# Designing a minibinder against a bacterial DUF2007 domain-containing protein

Target sequence: MEEIVKVAILENEIEAKLLSSLLKEYKIPHFIGTYHDAAYDGIFQTQKGWGFVEAPTYYKSQILDILSDIRKGSN

Starting binder: SVRKLERLAKKAEQIVRKYFAHSKYKPNLMDIVNYAKYKIRRSAKTPEAMAMILKLIKIVAKVIIEMLIRLAAEGKGEGVEEAIAQAEEIINQ

Here is the predicted structure of the unmutated complex.
Amino acid sequence: MEEIVKVAILENEIEAKLLSSLLKEYKIPHFIGTYHDAAYDGIFQTQKGWGFVEAPTYYKSQILDILSDIRKGSN
Amino acid sequence: SVRKLERLAKKAEQIVRKYFAHSKYKPNLMDIVNYAKYKIRRSAKTPEAMAMILKLIKIVAKVIIEMLIRLAAEGKGEGVEEAIAQAEEIINQ
């Protein structure tokens, strides 16, 4: 069993929501946490990203590829 | 059908442009709509691929609904009920 690692920083809530839904659809185990409380969103937006995704190391490269495609596909 | 996928993605875009026009959420919502449009152009070649793209478009519509609920909670959600109904039409395809 591989360790759980922090795979990436998520820059905004909307990419995080899409990523979460896609990882659930693909049955990839993961956890997404946020550094922000929704009530304080505007105050804390200058910190280090919106949040993070963690997963078993085995899935790290696949999750990074999906996130990269989300970020590139918007162009 | 590719035309159906294109119509649904355009409907999602129209919801974002109309109801998030002055919202801080608009750029990121447009990003996920554009990602869906990109997948249609690059990958909508087989019935299986089109079914997966339809699932992607429905996920995008669900994210739009979540953000519409957020706008309403922030007191900025005029027309949110109509917007949610439009997004639900996408989900029900």

All structures and binding outcomes here come from computational predictions of the complex, and none is measured.

## L56W

Problem: Binder L56, on helix 3, only grazes target L18 and L22. How does tryptophan fare in its place?

Solution: Predicted affinity falls sharply, so the starting design remains the reference. No reliable binding arrangement emerges, perhaps because the indole ring is too large for the space.

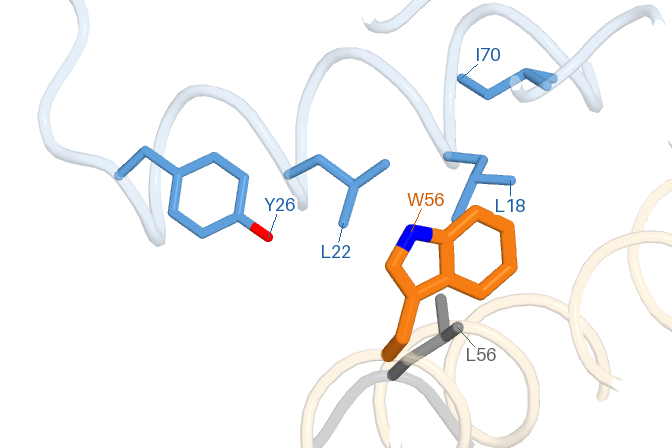
L56W near target L18, L22, Y26 and I70, with the old side chain gray, the new one orange and target residues blue. In every panel, a dashed line is a polar contact in that particular model; the text counts only contacts that most of the models share.

## K55M/E66W/R70M

Problem: On binder helix 3, K55, E66 and R70 form salt bridges with target E25, K17 and E13, respectively. What happens when all become hydrophobic?

Solution: The candidate is expected to be a much weaker binder and is dropped. It cannot be docked with confidence. Lost charge pairing is a likely cause, though the substitutions are not tested separately here.

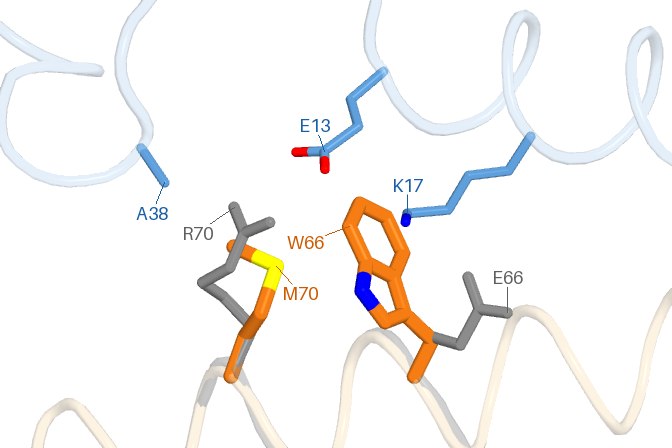
E66W and R70M overlaid on the reference pose, with target E13, K17 and A38.

## E66I

Problem: Binder E66 pairs with target K17. What does replacing only this glutamate with isoleucine do?

Solution: Computed binding goes down steeply, and E66 stays. The binder finds no convincing placement, plausibly because isoleucine offers the target lysine no countercharge.

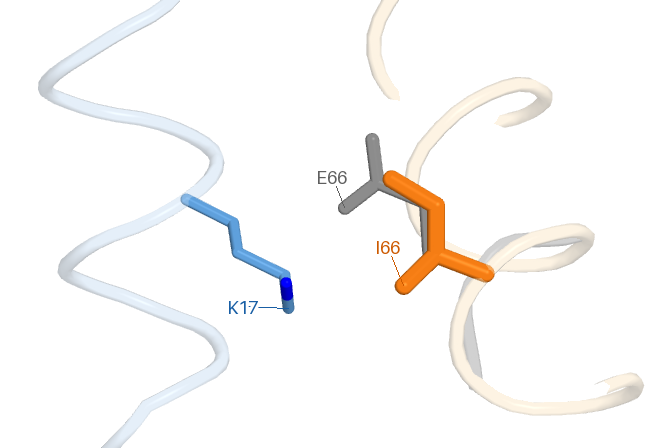
E66I overlaid on the reference pose, beside target K17.

## L29V

Problem: Binder L29, on helix 2, rests against target I14. What follows from shortening it to valine?

Solution: Predicted affinity rises, and this candidate becomes the reference. V29 still touches target I14, while hydrogen bonds appear elsewhere: from the binder's D31 backbone to target S74, and from binder Y35 and Y38 to target D69. The smaller side chain may let helix 2 settle more favorably.

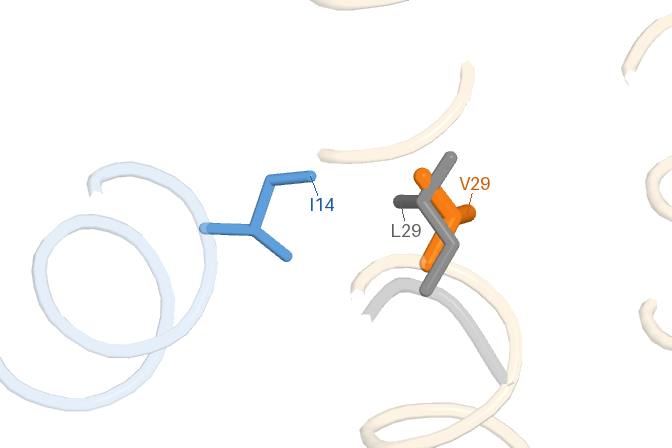
L29V beside target I14.

## Y35F

Problem: Binder Y35, on helix 2, contacts target L18, D69, I70 and G73 and hydrogen-bonds to D69. Does removing its hydroxyl matter?

Solution: The substitution is predicted to destabilize the complex and is not kept. F35 has the same neighbors but no hydrogen bond, suggesting that polar contact here adds something beyond ring packing.

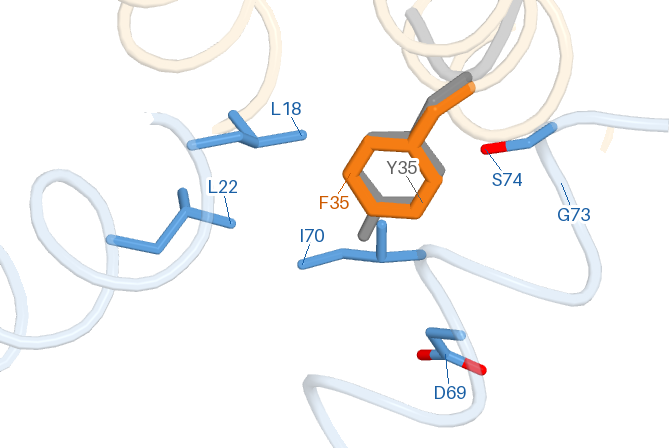
Y35F among target L18, D69, I70 and G73.

## Y25M/I59V/M67A

Problem: Binder Y25, on helix 2, touches target I14. On helix 3, I59 meets target S21, and M67 covers target I14 and K17. How do smaller side chains at all these positions compare?

Solution: Predicted affinity falls far below that of the reference, which stands. No dependable complex is modelled. The combination probably strips away too much nonpolar surface, but no single substitution can be blamed.

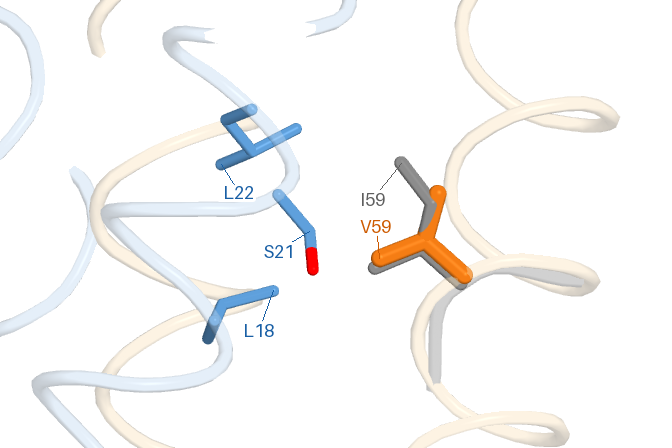
I59V overlaid on the reference pose, with target L18, S21 and L22.

## E66Y

Problem: Binder E66 still forms its salt bridge with target K17. What is the effect of tyrosine, with its ring and polar hydroxyl?

Solution: This is expected to be a far weaker binder, so glutamate stays. As with isoleucine, the binding geometry is uncertain. Together these results suggest that the position needs a negative charge.

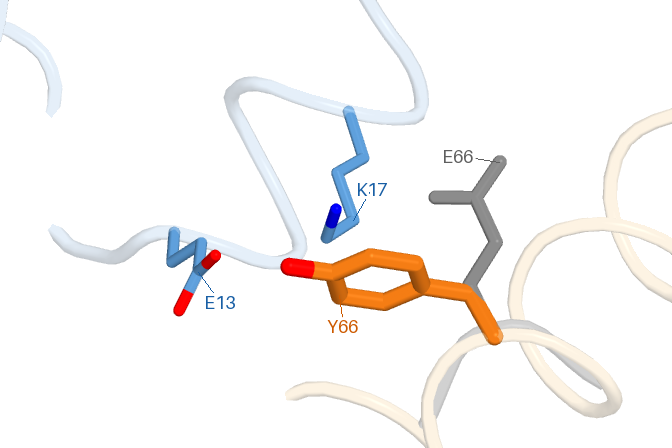
E66Y overlaid on the reference pose, with target E13 and K17.

## D31K/V63I/M67F

Problem: Binder D31, on helix 2, touches target S74 and hydrogen-bonds to it through its own backbone. On helix 3, V63 contacts target K17, and M67 contacts target I14 and K17. What comes of a charge reversal combined with bulkier hydrophobic residues?

Solution: Computed binding goes up, and the whole set enters the reference. The new residues keep the same packing partners, although K31 lacks the hydrogen bond. Binder Y38 gains packing against target D69, as do binder M52 and K55 against target E25, while binder Y25 leaves target I14. Fuller coverage of target I14 and K17 may explain the gain, but the contributions cannot be separated.

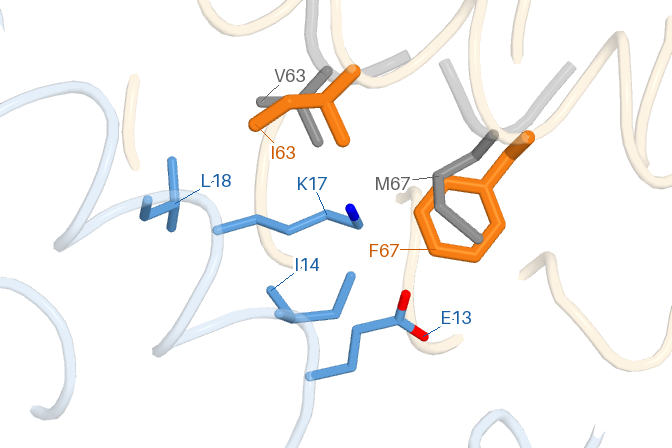
M67F and V63I with target E13, I14, K17 and L18.

## K24V/Y38L/K39R

Problem: Binder loop residue K24 has no persistent target contact in the reference. On helix 2, Y38 touches target D69 and G73 and hydrogen-bonds to D69, with which binder K39 forms a salt bridge. How does replacing them together turn out?

Solution: Predicted affinity is essentially unchanged, and the reference holds. V24 stays unengaged, L38 touches target D69, and R39 hydrogen-bonds to target Y26. Binder Y35 loses its bond to target D69 and its contact with G73, while binder Y25 and N34 pick up target I14 and G73, respectively. Gains and losses may cancel.

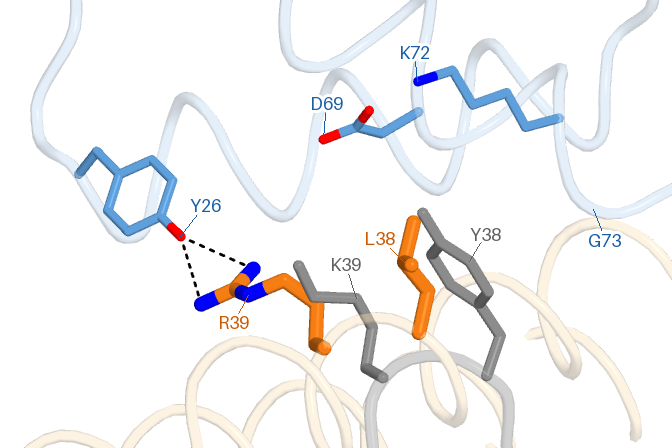
Y38L and K39R with target Y26, D69, K72 and G73.

## K55G

Problem: Binder K55, on helix 3, lies against target E25 and pairs with its charge. What if the side chain is removed?

Solution: Glycine is predicted to destabilize the complex severely, so K55 is retained. No trustworthy pose results. Glycine cannot supply the salt bridge or the packing, and its flexibility may also loosen the helix.

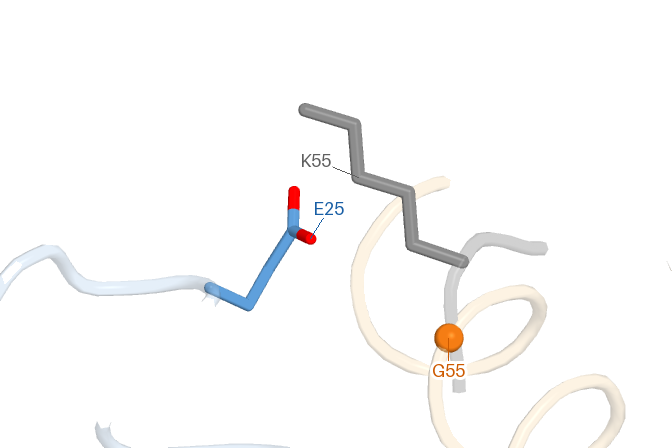
K55G overlaid on the reference pose, beside target E25.

## Y35H

Problem: Binder Y35 now contacts target L18, L22, D69, I70 and G73, with a hydrogen bond to D69. How does histidine's smaller, polar ring compare?

Solution: The candidate is expected to be a stronger binder and takes over as the reference. H35 hydrogen-bonds to the backbone of target D69, I70 and K72 and nestles against D69 and I70. Binder K39 gains packing with target D69 as binder Y38 lets go of it, and binder R42 no longer sits near the like charge of target K72. Histidine seems well suited to the backbone groups exposed where the target helix ends.

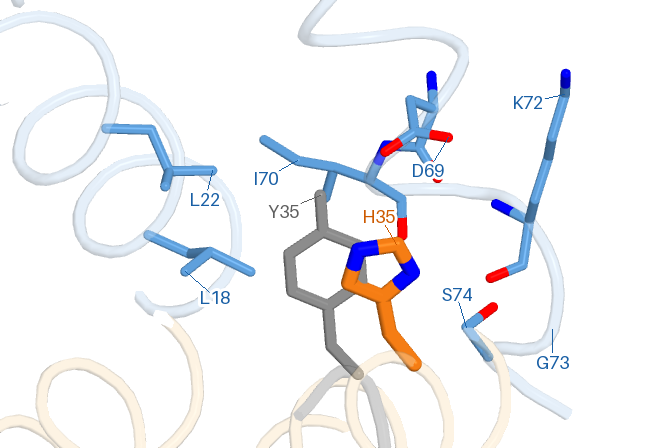
Y35H among target L18, D69, I70, K72 and G73.

## I63Q

Problem: Binder I63, on helix 3, sits against target K17 and L18. What does glutamine do here?

Solution: Computed binding goes down markedly, and I63 stays. The models settle on no clear complex. Since valine and isoleucine both fit, the site probably favors a nonpolar group against the leucine and the lysine's hydrocarbon stem.

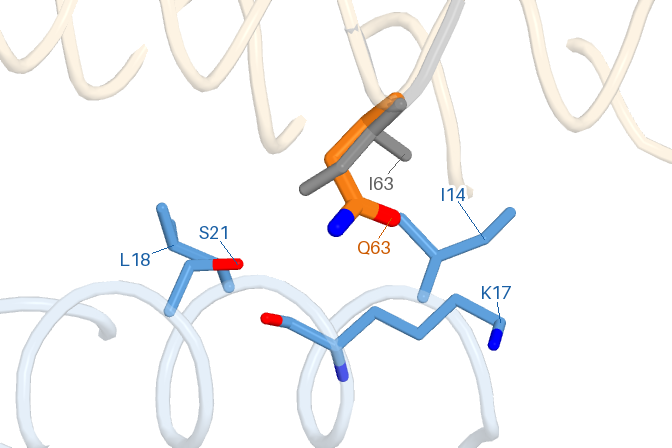
I63Q overlaid on the reference pose, with target I14, K17, L18 and S21.

## N28D

Problem: Binder N28, on helix 2, touches target N12 and I14. What changes with aspartate, similar in shape but charged?

Solution: Computed binding stays about level, so the reference keeps N28. D28 preserves both contacts and adds a hydrogen bond to target N12. The cost of partly shielding a charge from water may offset that bond.

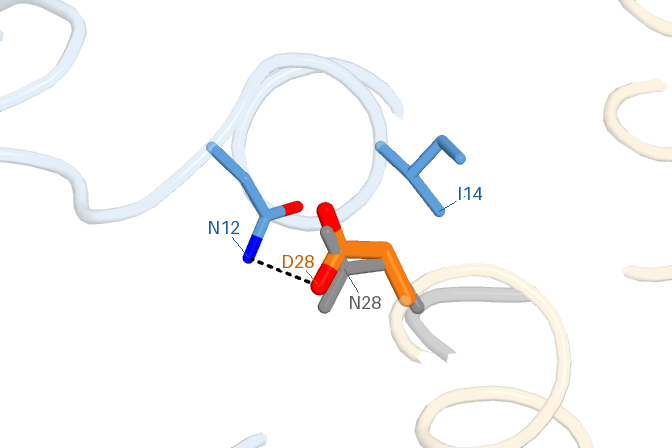
N28D beside target N12 and I14.

## N28Y

Problem: What if the same binder asparagine, next to target N12 and I14, becomes tyrosine?

Solution: A large fall in predicted affinity leaves the reference as it is. Y28 touches the same target residues, so the contacts do not explain the result. The position may simply suit a compact side chain.

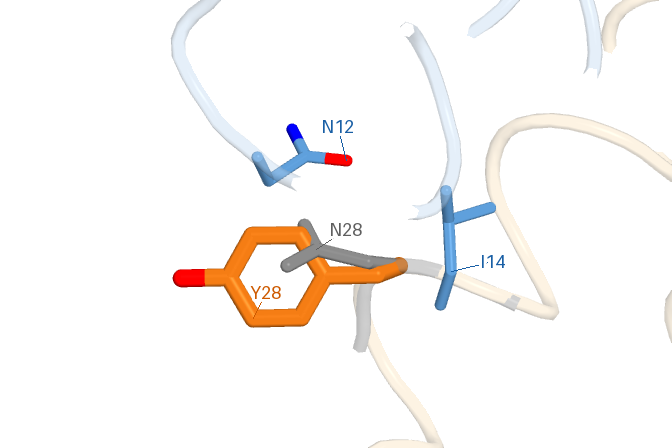
N28Y beside target N12 and I14.

## Y38E

Problem: Binder Y38 now leans on target loop residues K72 and G73. How does glutamate fare near that lysine?

Solution: The candidate is expected to be a weaker binder and is set aside. E38 makes no lasting target contact. Binder N34 loses its hold on target S74, and binder H35 its bond to the target I70 backbone, though binder Y25 regains target I14. Packing at position 38, which leucine also provided, may steady the neighboring hydrogen bonds.

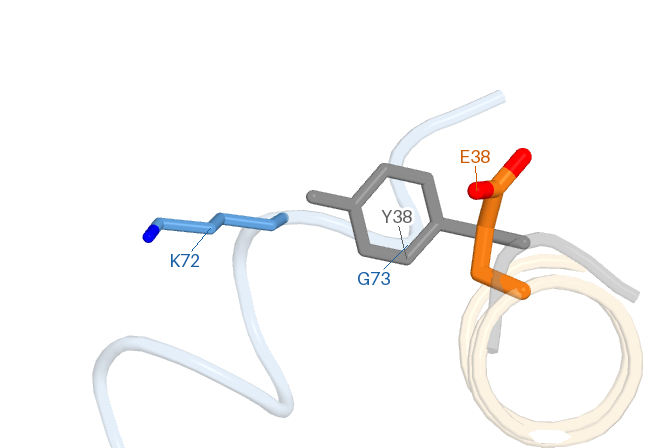
Y38E with target K72 and G73.

## I32L

Problem: Binder I32, on helix 2, lies across target I14 and L18. What does its isomer leucine do?

Solution: Predicted affinity falls steeply, so I32 remains. L32 keeps both partners, and binder H35 gains contact with target L18 and a backbone-to-backbone bond with G73. However, binder N28 and V29 lose touch with target N12 and I14, respectively, and binder N34 loses its bond to the target S74 backbone. The altered branching appears to shift how helix 2 sits.

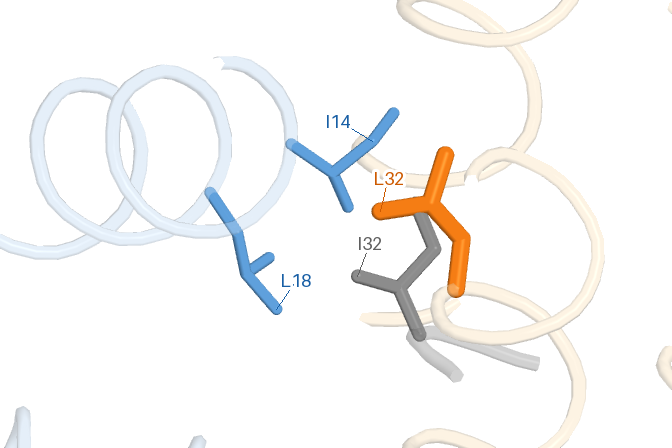
I32L against target I14 and L18.

## Y38E/F67Y/R70N

Problem: Binder Y38 touches target K72 and G73, and binder F67 covers target E13, I14 and K17. Binder R70 pairs with target E13 but lies near the positive K17. What is the combined effect of replacing them?

Solution: The set is predicted to destabilize the complex greatly and is discarded. Its placement on the target is unresolved. Y38E is unfavorable alone, and a hydroxyl in the packed region or the missing salt bridge may add to the penalty.

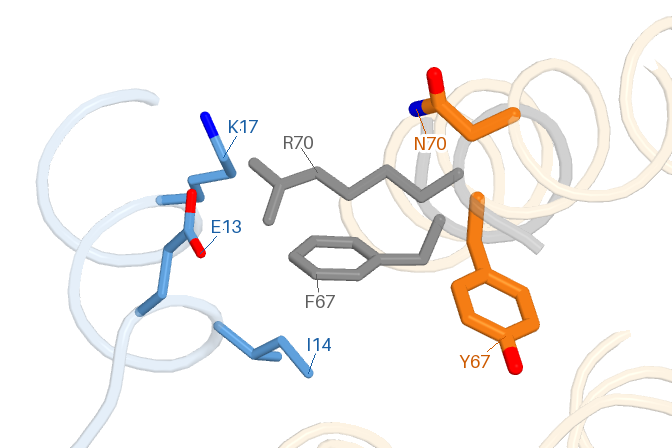
F67Y and R70N overlaid on the reference pose, with target E13, I14 and K17.

## H35W

Problem: Binder H35 hydrogen-bonds to the backbone of target D69, I70 and K72. How does tryptophan's larger ring system compare?

Solution: Computed binding goes down sharply, and H35 stays. W35 reaches target L18, L22, I70 and G73 and forms a backbone-to-backbone bond with G73, but histidine's hydrogen bonds are gone. Binder K39 and K55 also lose packing against target D69 and E25, respectively. Extra bulk apparently cannot replace well-placed polar contacts.

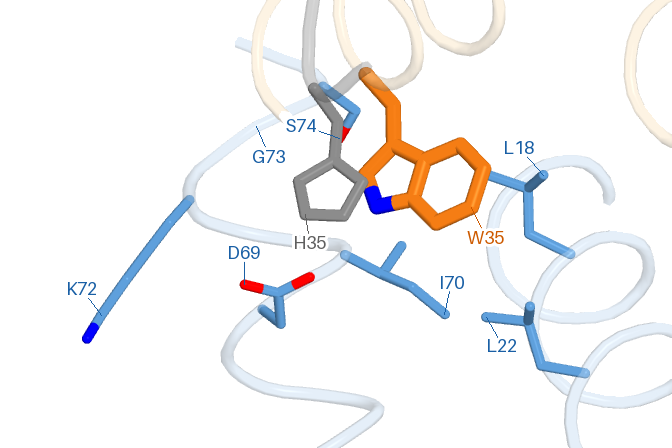
H35W among target L18, L22, I70 and G73.

## What this target wants from a binder

The best design of the series carries L29V/D31K/Y35H/V63I/M67F and is expected to be a much stronger binder than the start.

Final binder: SVRKLERLAKKAEQIVRKYFAHSKYKPNVMKIVNHAKYKIRRSAKTPEAMAMILKLIKIVAKIIIEFLIRLAAEGKGEGVEEAIAQAEEIINQ

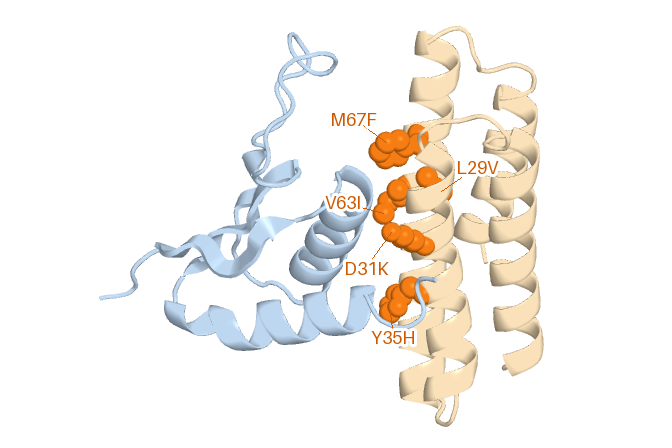
The final complex, with the target pale blue, the binder pale orange and side chains that differ from the start as orange spheres.

The predictions favor a closely fitted hydrophobic center over target I14, K17 and L18, formed by binder V29, I32, I63 and F67, although the last two were introduced only together with K31. Shape matters here, with valine preferred to leucine at 29 and isoleucine strongly preferred to leucine at 32.

Around that center, they favor complementary charges: binder E66 for target K17 and binder K55 for target E25, with less direct support for binder R70 and K39 opposite target E13 and D69. Near the target's C-terminus, they favor histidine at binder position 35 to bond with the backbone, flanked by N34 and a packing residue such as Y38.

The predictions argue against tryptophan at binder positions 35 and 56, tyrosine at 28, glutamate at 38, glutamine at 63, shrinking 25, 59 and 67 together, and giving up the salt bridges at 55 and 66.